Mutating a minibinder against an AraC-type arabinose-binding/dimerisation domain

The starting design was a 66-residue minibinder that sat on its target mainly through two helices, with a loop residue near each end of the chain adding contacts. The target was an AraC-type arabinose-binding/dimerisation domain-containing protein, possibly just one domain of it.

Target sequence: MKIKSRNEFDKENIFGLGLPNDGFAQYFSGQSYLNPLNKLGETSVFVANVTFEPGCRNNWHIHKAASGGGQILICTAGEGWYQEEGKEAVSLVPGTVITIQPNVKHWHGAKADSWFSHIAVEVPGENTANEWCEPVEDAVYGGLSEMEHMKE

Starting binder: NQLYAMAEFNAAQIKAVAEEDAAEDGDDGGEDETFEVDVGGKEMSIEIPNASDRAKRLVRKYFVVR

Predicted complex (target, then binder):
């Protein structure tokens, strides 16, 4: 269900907004938020809730790893987009689980008309690192909304 | 190393909180603080300039503090 209202969205975002994602702002178009759900390094798996304002998305990027690695998205509130390089974008809704394979160029974020939150699970691996690439262009992003509305 | 990159990111967010709190003229700007944290079995130092009470609580929320 698309949620435009911050007040209505906060009721569905049960894992919490956390802090503005200012440290990574250069890799996002729009405003996002990060709420770590466990302490970093407490165990081998880091888990956080990530929230995107309507229209917010990260740049194209890659979760690089020599072995293992990648990220799991567990979508909990609002609606978003996920797209791998060379593939059609897919809609993210509450209950959607995406296994992002290591070394695959992709992006994700909120739809233009909805807040969006997901749990991010950082999958352990060897020689892991993030490679941040170009922003998702407004024309490409806006085209997803146009295509979705045409199908309604 | 992805783990250390995430640690630096979390620390940067907390530093931004401390900067915001200090700019609001709160005496809770505090002193510069250094926290020894455990990250993936290794000790790491996190320095927070003008550490507010809120910033100190966030360090303990995001990290295993020694």
């Amino acid at each position: 269900m698309k949620i435009k209202s911050r007040n209505e969205f906060d009721k569905e975002n049960i894992f919490g907004l956390g802090l503005p994602n200012d440290g990574f702002a250069q890799y996002f178009s729009g405003q996002s938020y990060l709420n770590p759900l466990n302490k970093l390094g407490e165990t081998s798996v880091f888990v956080a809730n990530v929230t995107f304002e309507p229209g917010c998305r990260n740049n194209w990027h890659i979760h690089k790893a020599a072995s293992g690695g990648g990220q799991i998205l567990i979508c909990t509130a609002g609606e978003g987009w996920y797209q791998e390089e060379g593939k059609e974008a897919v809609s993210l809704v509450p209950g959607t689980v995406i296994t992002i394979q290591p070394n695959v160029k992709h992006w994700h974020g909120a739809k233009a008309d909805s807040w969006f939150s997901h749990i991010a699970v950082e999958v352990p691996g060897e020689n892991t690192a993030n490679e941040w690439c170009e922003p998702v262009e407004d024309a490409v992003y806006g085209g997803l909304s146009e295509m979705e509305h045409m199908k309604e | 190393n992805q783990l250390y990159a995430m640690a630096e990111f979390n620390a940067a967010q907390i530093k931004a909180v401390a900067e915001e709190d200090a700019a609001e003229d709160g005496d809770d700007g505090g002193e510069d603080e250094t926290f020894e944290v455990d990250v993936g079995g290794k000790e790491m130092s996190i320095e927070i300039p003008n550490a507010s009470d809120r910033a100190k609580r966030l360090v303990r929320k995001y990290f295993v503090v020694r």

Along the binder's first helix, L3 and M6 lay against target L40, and M6 also reached target F46. Binder F9 covered target G23, F24 and L34, binder Q13 hydrogen-bonded to the backbone of target P20, and binder V17 met target L19. From the second helix, L58 touched target L19, R60 and K61 hydrogen-bonded to target K39 and N35 respectively, and Y62 rested on target P36 while pairing backbones with target L40. Near the ends, binder Q2 bonded to target T128 and N130, and binder V64 leaned on target K39 and E42.

All structures and binding effects here are computed estimates that experiments would still have to confirm. Mutated positions always belong to the binder.

Variant 1. K to Y at position 61 was predicted to bind far worse than the start. The lysine had hydrogen-bonded to target N35, and the mutant could not be placed reliably on the target. A bulky ring may fit poorly beside that polar side chain. The start remained the current lead.

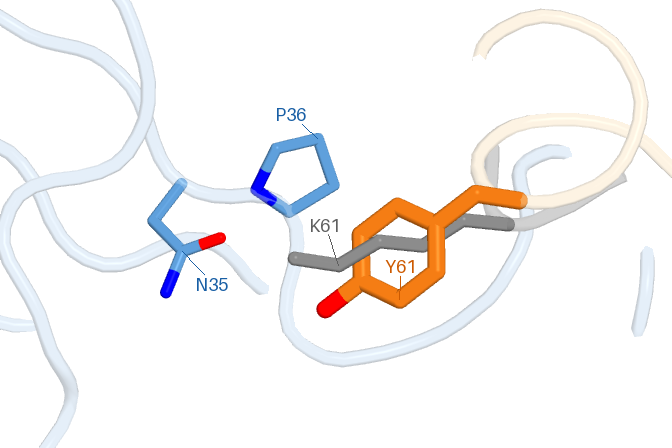
K to Y at position 61 beside target N35 and P36, with the old side chain gray, the new one orange and target residues blue. Dashes in these pictures mark polar contacts in a single prediction; the description keeps to bonds found in a majority of the models.

Variant 2. L to I at position 58 plus F to K at position 63 sent computed binding sharply down. Binder L58 had contacted target L19, while F63, in a loop, only grazed target K39 and L40. No trustworthy complex emerged to show which mutation did the damage, and both were dropped.

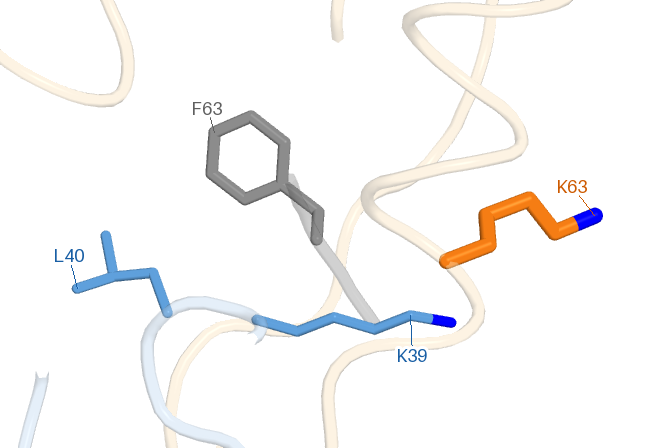
F to K at position 63 near target K39 and L40, with the variant laid onto the earlier design's pose.

Variant 3. L to K at position 3 with Y to Q at position 62 was strongly disfavored by the calculation. The old side chains had covered target L40 and P36 respectively, and the variant had no dependable binding mode. Polar replacements may cover such nonpolar surfaces poorly, but their effects could not be separated. Neither was kept.

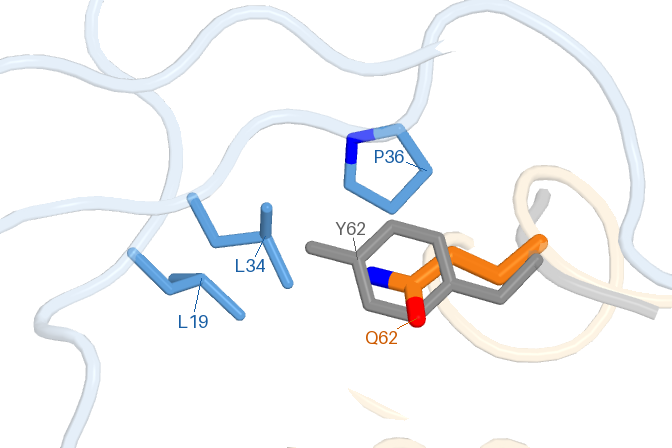
Y to Q at position 62, with target L19, L34 and P36.

Variant 4. Q to M at position 13 was expected to give a stronger binder. The hydrogen bond to the backbone of target P20 gave way to contacts with target L19, L34 and P36, a hydrophobic cluster that plausibly suits a flexible, nonpolar methionine. Elsewhere, binder V39 reached target L40 and binder Y62 gained a hydrogen bond to target N35. This became the current lead.

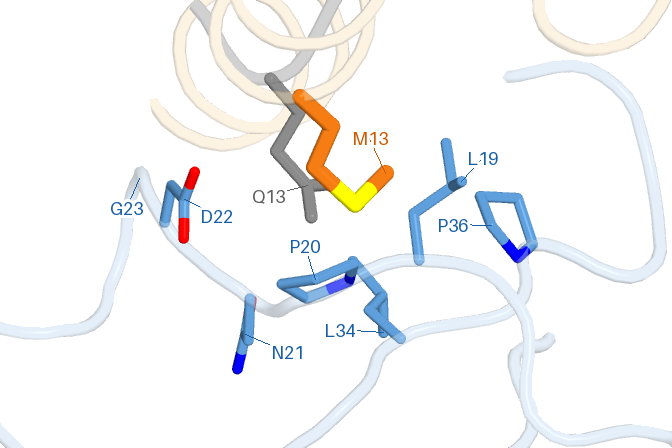
Q to M at position 13 among target L19 through G23, L34 and P36.

Variant 5. With V to N at position 17, computed binding went down. Asparagine still touched target L19, and binder Q2 picked up target A129. An amide is probably a poorer partner for leucine than valine is, and asparagine also tends to destabilize helices. Valine stayed.

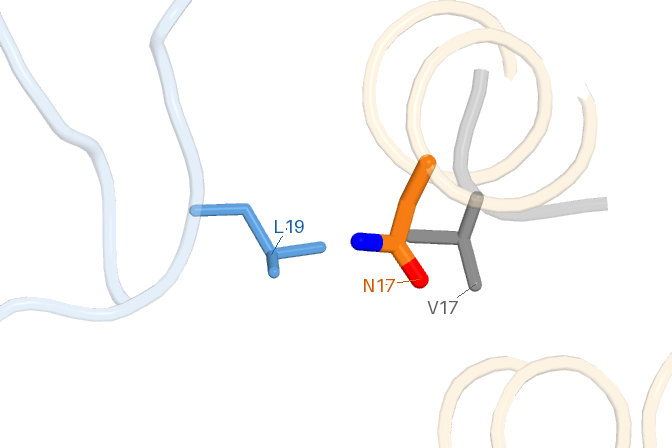
V to N at position 17 next to target L19.

Variant 6. Q to S at position 2 and L to Y at position 3 left computed binding about level. Serine kept the backbone pairing with target T128 and added another hydrogen bond there, but lost target N130. Tyrosine stayed on target L40 and bonded to the backbone of target S44. Gains and losses may have cancelled, and the current lead was unchanged.

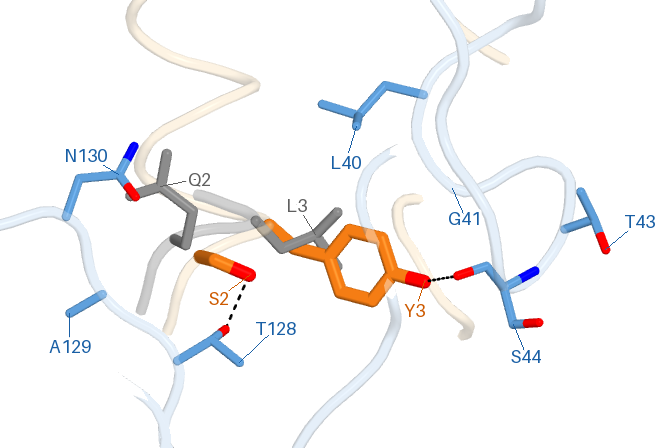
Q to S at position 2 and L to Y at position 3, with target residues including L40, S44, T128 and N130.

Variant 7. M to L at position 6 together with F to M at position 9 was predicted to bind better. Leucine held on to target L40 and F46 and traded target E122 for F24, giving it wholly hydrophobic partners. Methionine touched target G23 and F24, as the phenylalanine had. Either mutation could have been responsible, and both entered the current lead.

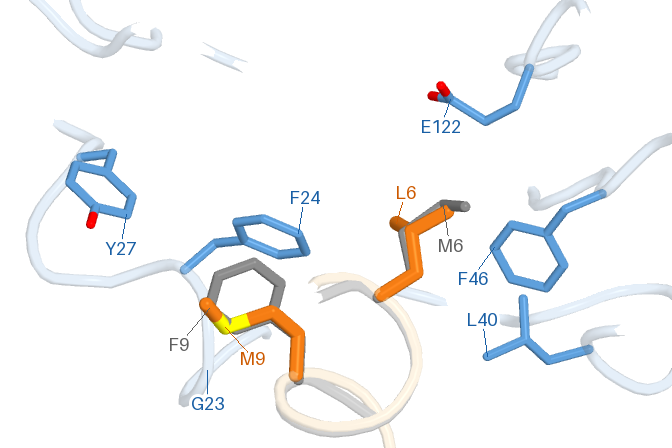
M to L at position 6 and F to M at position 9, facing target G23, F24, Y27, L40, F46 and E122.

Variant 8. L to V at position 58 made no real difference to predicted binding. The shorter side chain still reached target L19. Binder M13 gained target P20, and binder G40 formed a backbone hydrogen bond with target G41, without evident benefit. Leucine was retained.

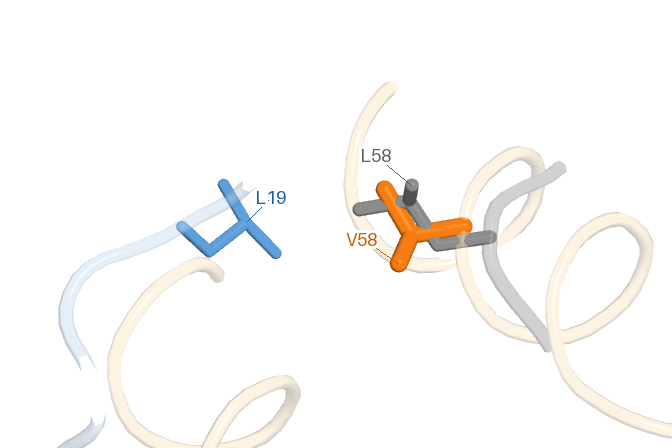
L to V at position 58 beside target L19.

Variant 9. M to A at position 9 was favored by the calculation. A lone methyl group was enough to contact target G23 and F24. Binder M13 gained target P20, although binder L58 lost target L19 and binder Y62 lost its bond to target N35. Less bulk may have let the first helix settle more comfortably against this target loop. The current lead now carried L6, A9 and M13.

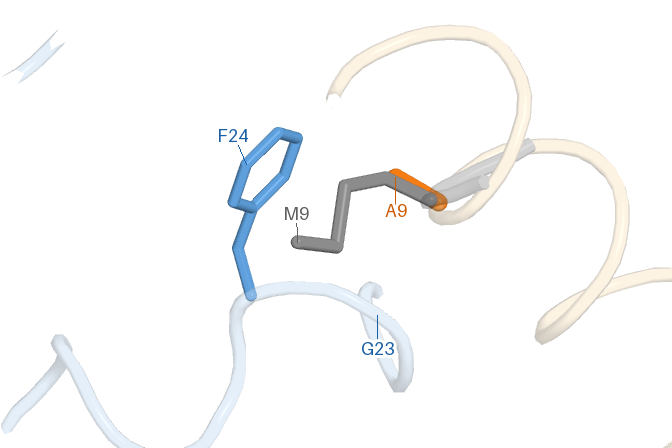
M to A at position 9 opposite target G23 and F24.

Variant 10. K to R at position 61 was predicted to bind about as well as the current lead. By now the lysine only brushed target K39, and arginine made similarly faint contact with target N35 and K39. Binder L6 gained target E122 while binder A9 lost target G23. Another long, positive side chain seemed acceptable, but it was not adopted.

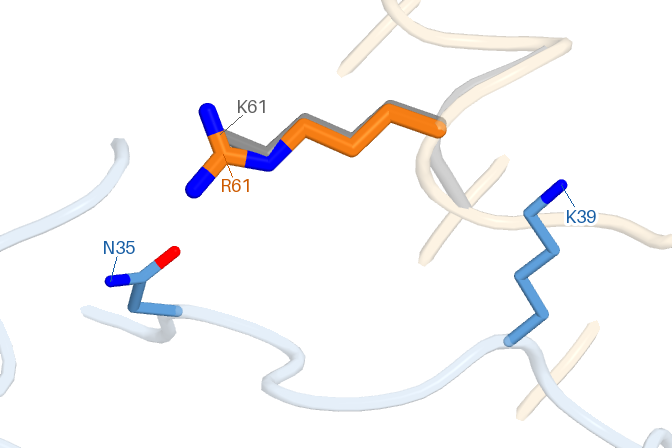
K to R at position 61 near target N35 and K39.

Variant 11. For R to H at position 60, computed binding held steady. Both residues hydrogen-bonded to target K39 through their own backbone, which likely explains why the side chain mattered little. Arginine stayed.

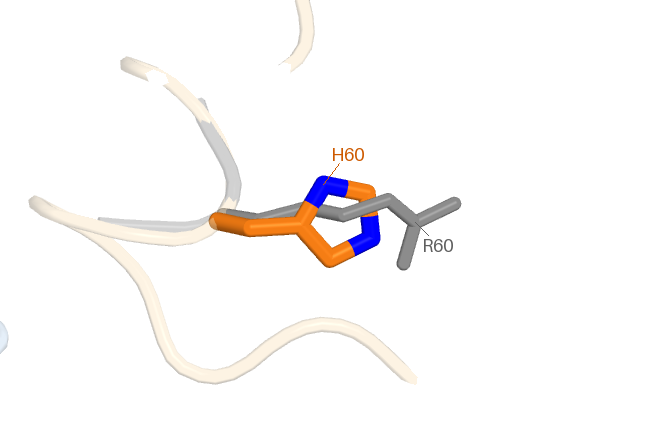
R to H at position 60, with no target residue near enough to be drawn.

Variant 12. A to F at position 9 was expected to make a much weaker binder. The ring touched the same target G23 and F24, but binder L6 lost target F24 and binder M13 lost target P20. The return of binder L58 to target L19 and of binder Y62 to target N35 did not compensate. This largely reversed the shifts in variant 9, suggesting that bulk here props the helix away from the loop. Alanine was kept.

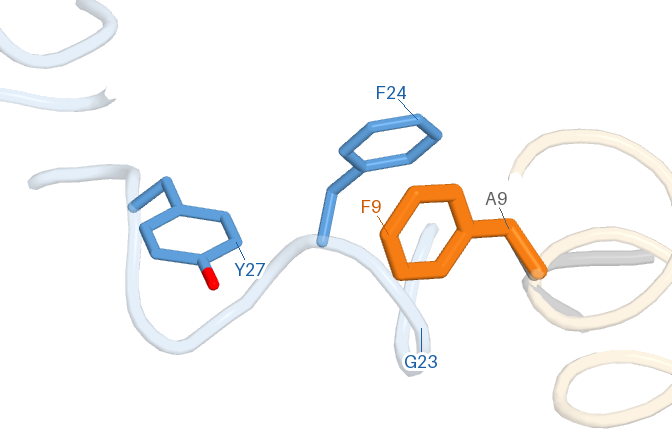
A to F at position 9, with target G23, F24 and Y27.

Variant 13. F to A at position 63 brought computed binding down steeply. The phenylalanine had only skimmed target K39 and L40, and alanine skimmed just the former, while binder V39 lost target L40. Such small contact changes hardly explain the drop, so the ring may instead support the binder's own fold. It stayed in place.

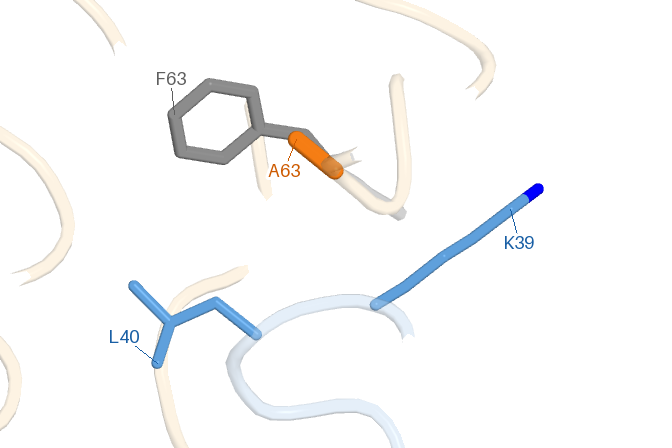
F to A at position 63 beside target K39 and L40.

Variant 14. L to E at position 3 was neither favored nor disfavored by the calculation. In the current lead this leucine made only marginal contact with target L40, and glutamate was just as peripheral to target L40 and G41. A charge was presumably tolerable at this edge, though it was not carried forward.

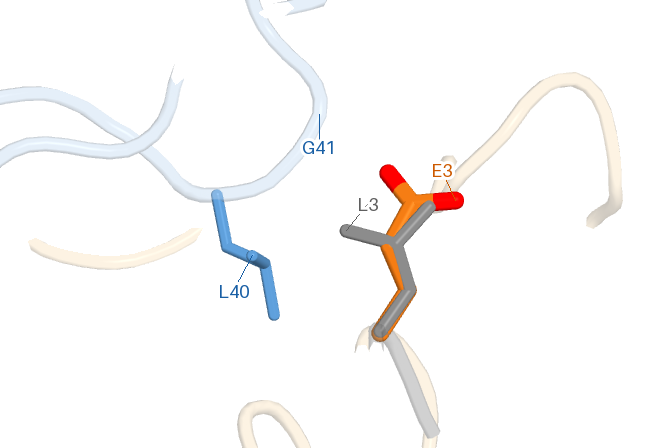
L to E at position 3 near target L40 and G41.

Variant 15. A to G at position 9 with Y to F at position 62 gave about the same predicted binding. Glycine nearly lost touch with target G23 and F24, and binder L6 exchanged target F24 for E122. Phenylalanine preserved the contact with target P36 and the backbone bond to target L40, and added target L19. The tyrosine hydroxyl looked dispensable, although one mutation could have offset the other. Neither was adopted.

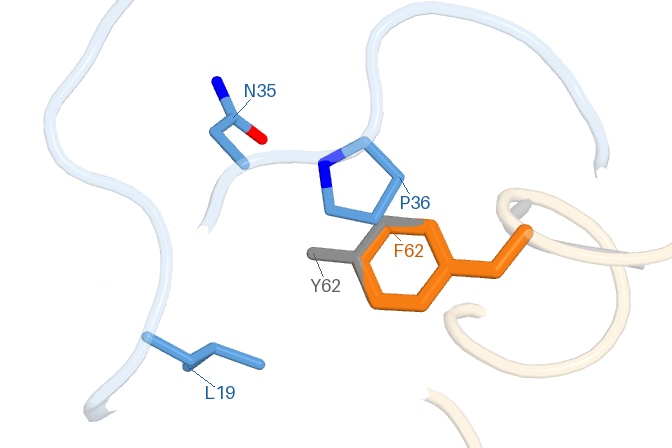
Y to F at position 62, with target L19, N35 and P36.

Variant 16. A to S at position 12 plus M to F at position 13 was predicted to bind far worse. Binder A12 had scarcely reached target G23, whereas M13 had nestled among target L19, P20, L34 and P36. The variant's placement was too uncertain to interpret. A rigid ring may not fit where methionine could bend, but the serine could also have contributed. Both were discarded.

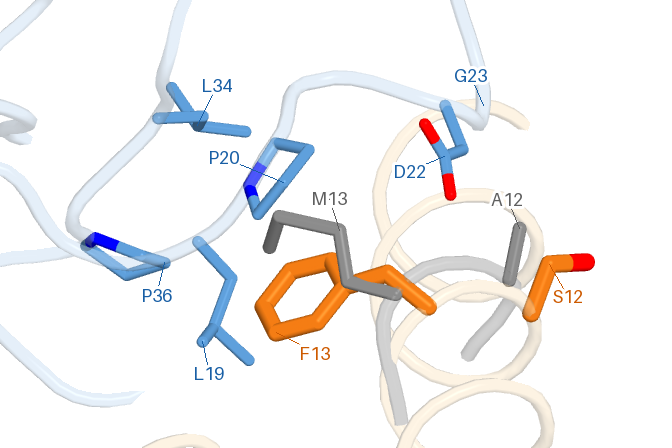
M to F at position 13 and A to S at position 12, with target L19, P20, D22, G23, L34 and P36.

Variant 17. M to N at position 13 and V to N at position 64 left computed binding essentially unchanged. Binder N13 touched target L19 and N21 and hydrogen-bonded to the backbone of target D22 and G23. Binder N64 lost target E42 and most of the contact with target K39. Binder L58 and Y62 regained target L19 and N35 respectively. The new hydrogen bonds may have made up for lost nonpolar contact, and the current lead stood.

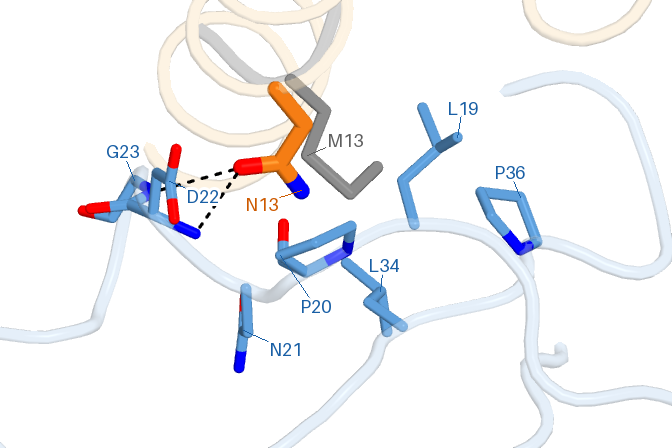
M to N at position 13 alongside target L19 through G23, L34 and P36.

Variant 18. F to D at position 63 was heavily disfavored by the calculation. The binder took a different pose, in which residue 63 left the vicinity of target K39 and L40, touched target F24 and bonded through its backbone to target N130. As in variant 13, losing the ring may have disturbed the binder's structure. The mutation was rejected.

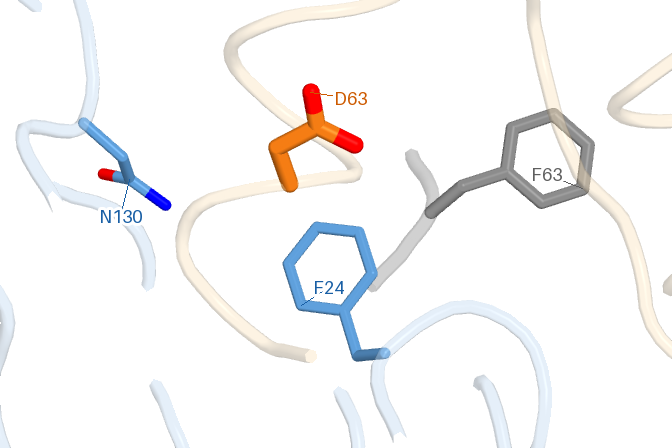
F to D at position 63 near target F24 and N130, with the old binder laid onto the new pose.

The best design overall was variant 9, which had a confidently modelled interface and was predicted to bind far better than the start. Its net mutations were M to L at position 6, F to A at position 9 and Q to M at position 13.

Final binder: NQLYALAEANAAMIKAVAEEDAAEDGDDGGEDETFEVDVGGKEMSIEIPNASDRAKRLVRKYFVVR

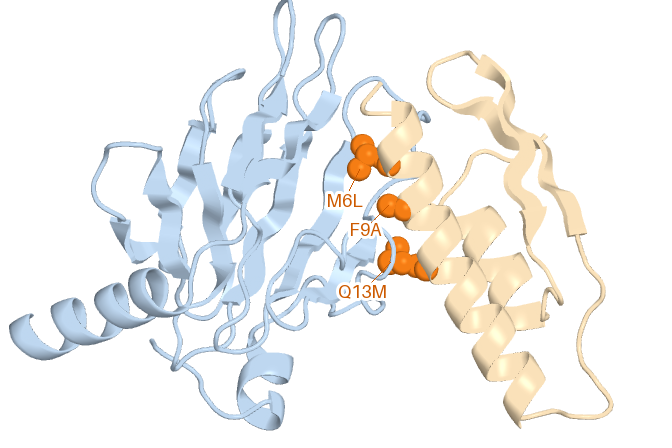
The whole final complex, with the target pale blue, the binder pale orange and side chains that differ from the start as orange spheres.

For this target, the predictions favored a first helix with a nonpolar face of well-matched sizes. That meant leucine at position 6 against target F24, L40 and F46 (never tested as a single mutation), a small residue at 9 against target G23 and F24, and valine at 17 on target L19. At 13 they favored flexible methionine among target L19, P20, L34 and P36, with backbone-bonding asparagine a possible alternative. Around this core, the favored model kept an aromatic ring at 62 on target P36, backbone hydrogen bonds from binder positions 2, 60 and 62, and valines at 39 and 64 against the target's K39 to E42 loop.

Binder positions 3, 58, 60 and 61 each accepted a substitution without predicted gain. The calculations argued against bulk at 9, asparagine at 17, tyrosine at 61 and, less certainly, phenylalanine at 13 or glutamine at 62. They also favored keeping binder F63: it hardly met the target, yet every variant that replaced it was expected to bind far more weakly.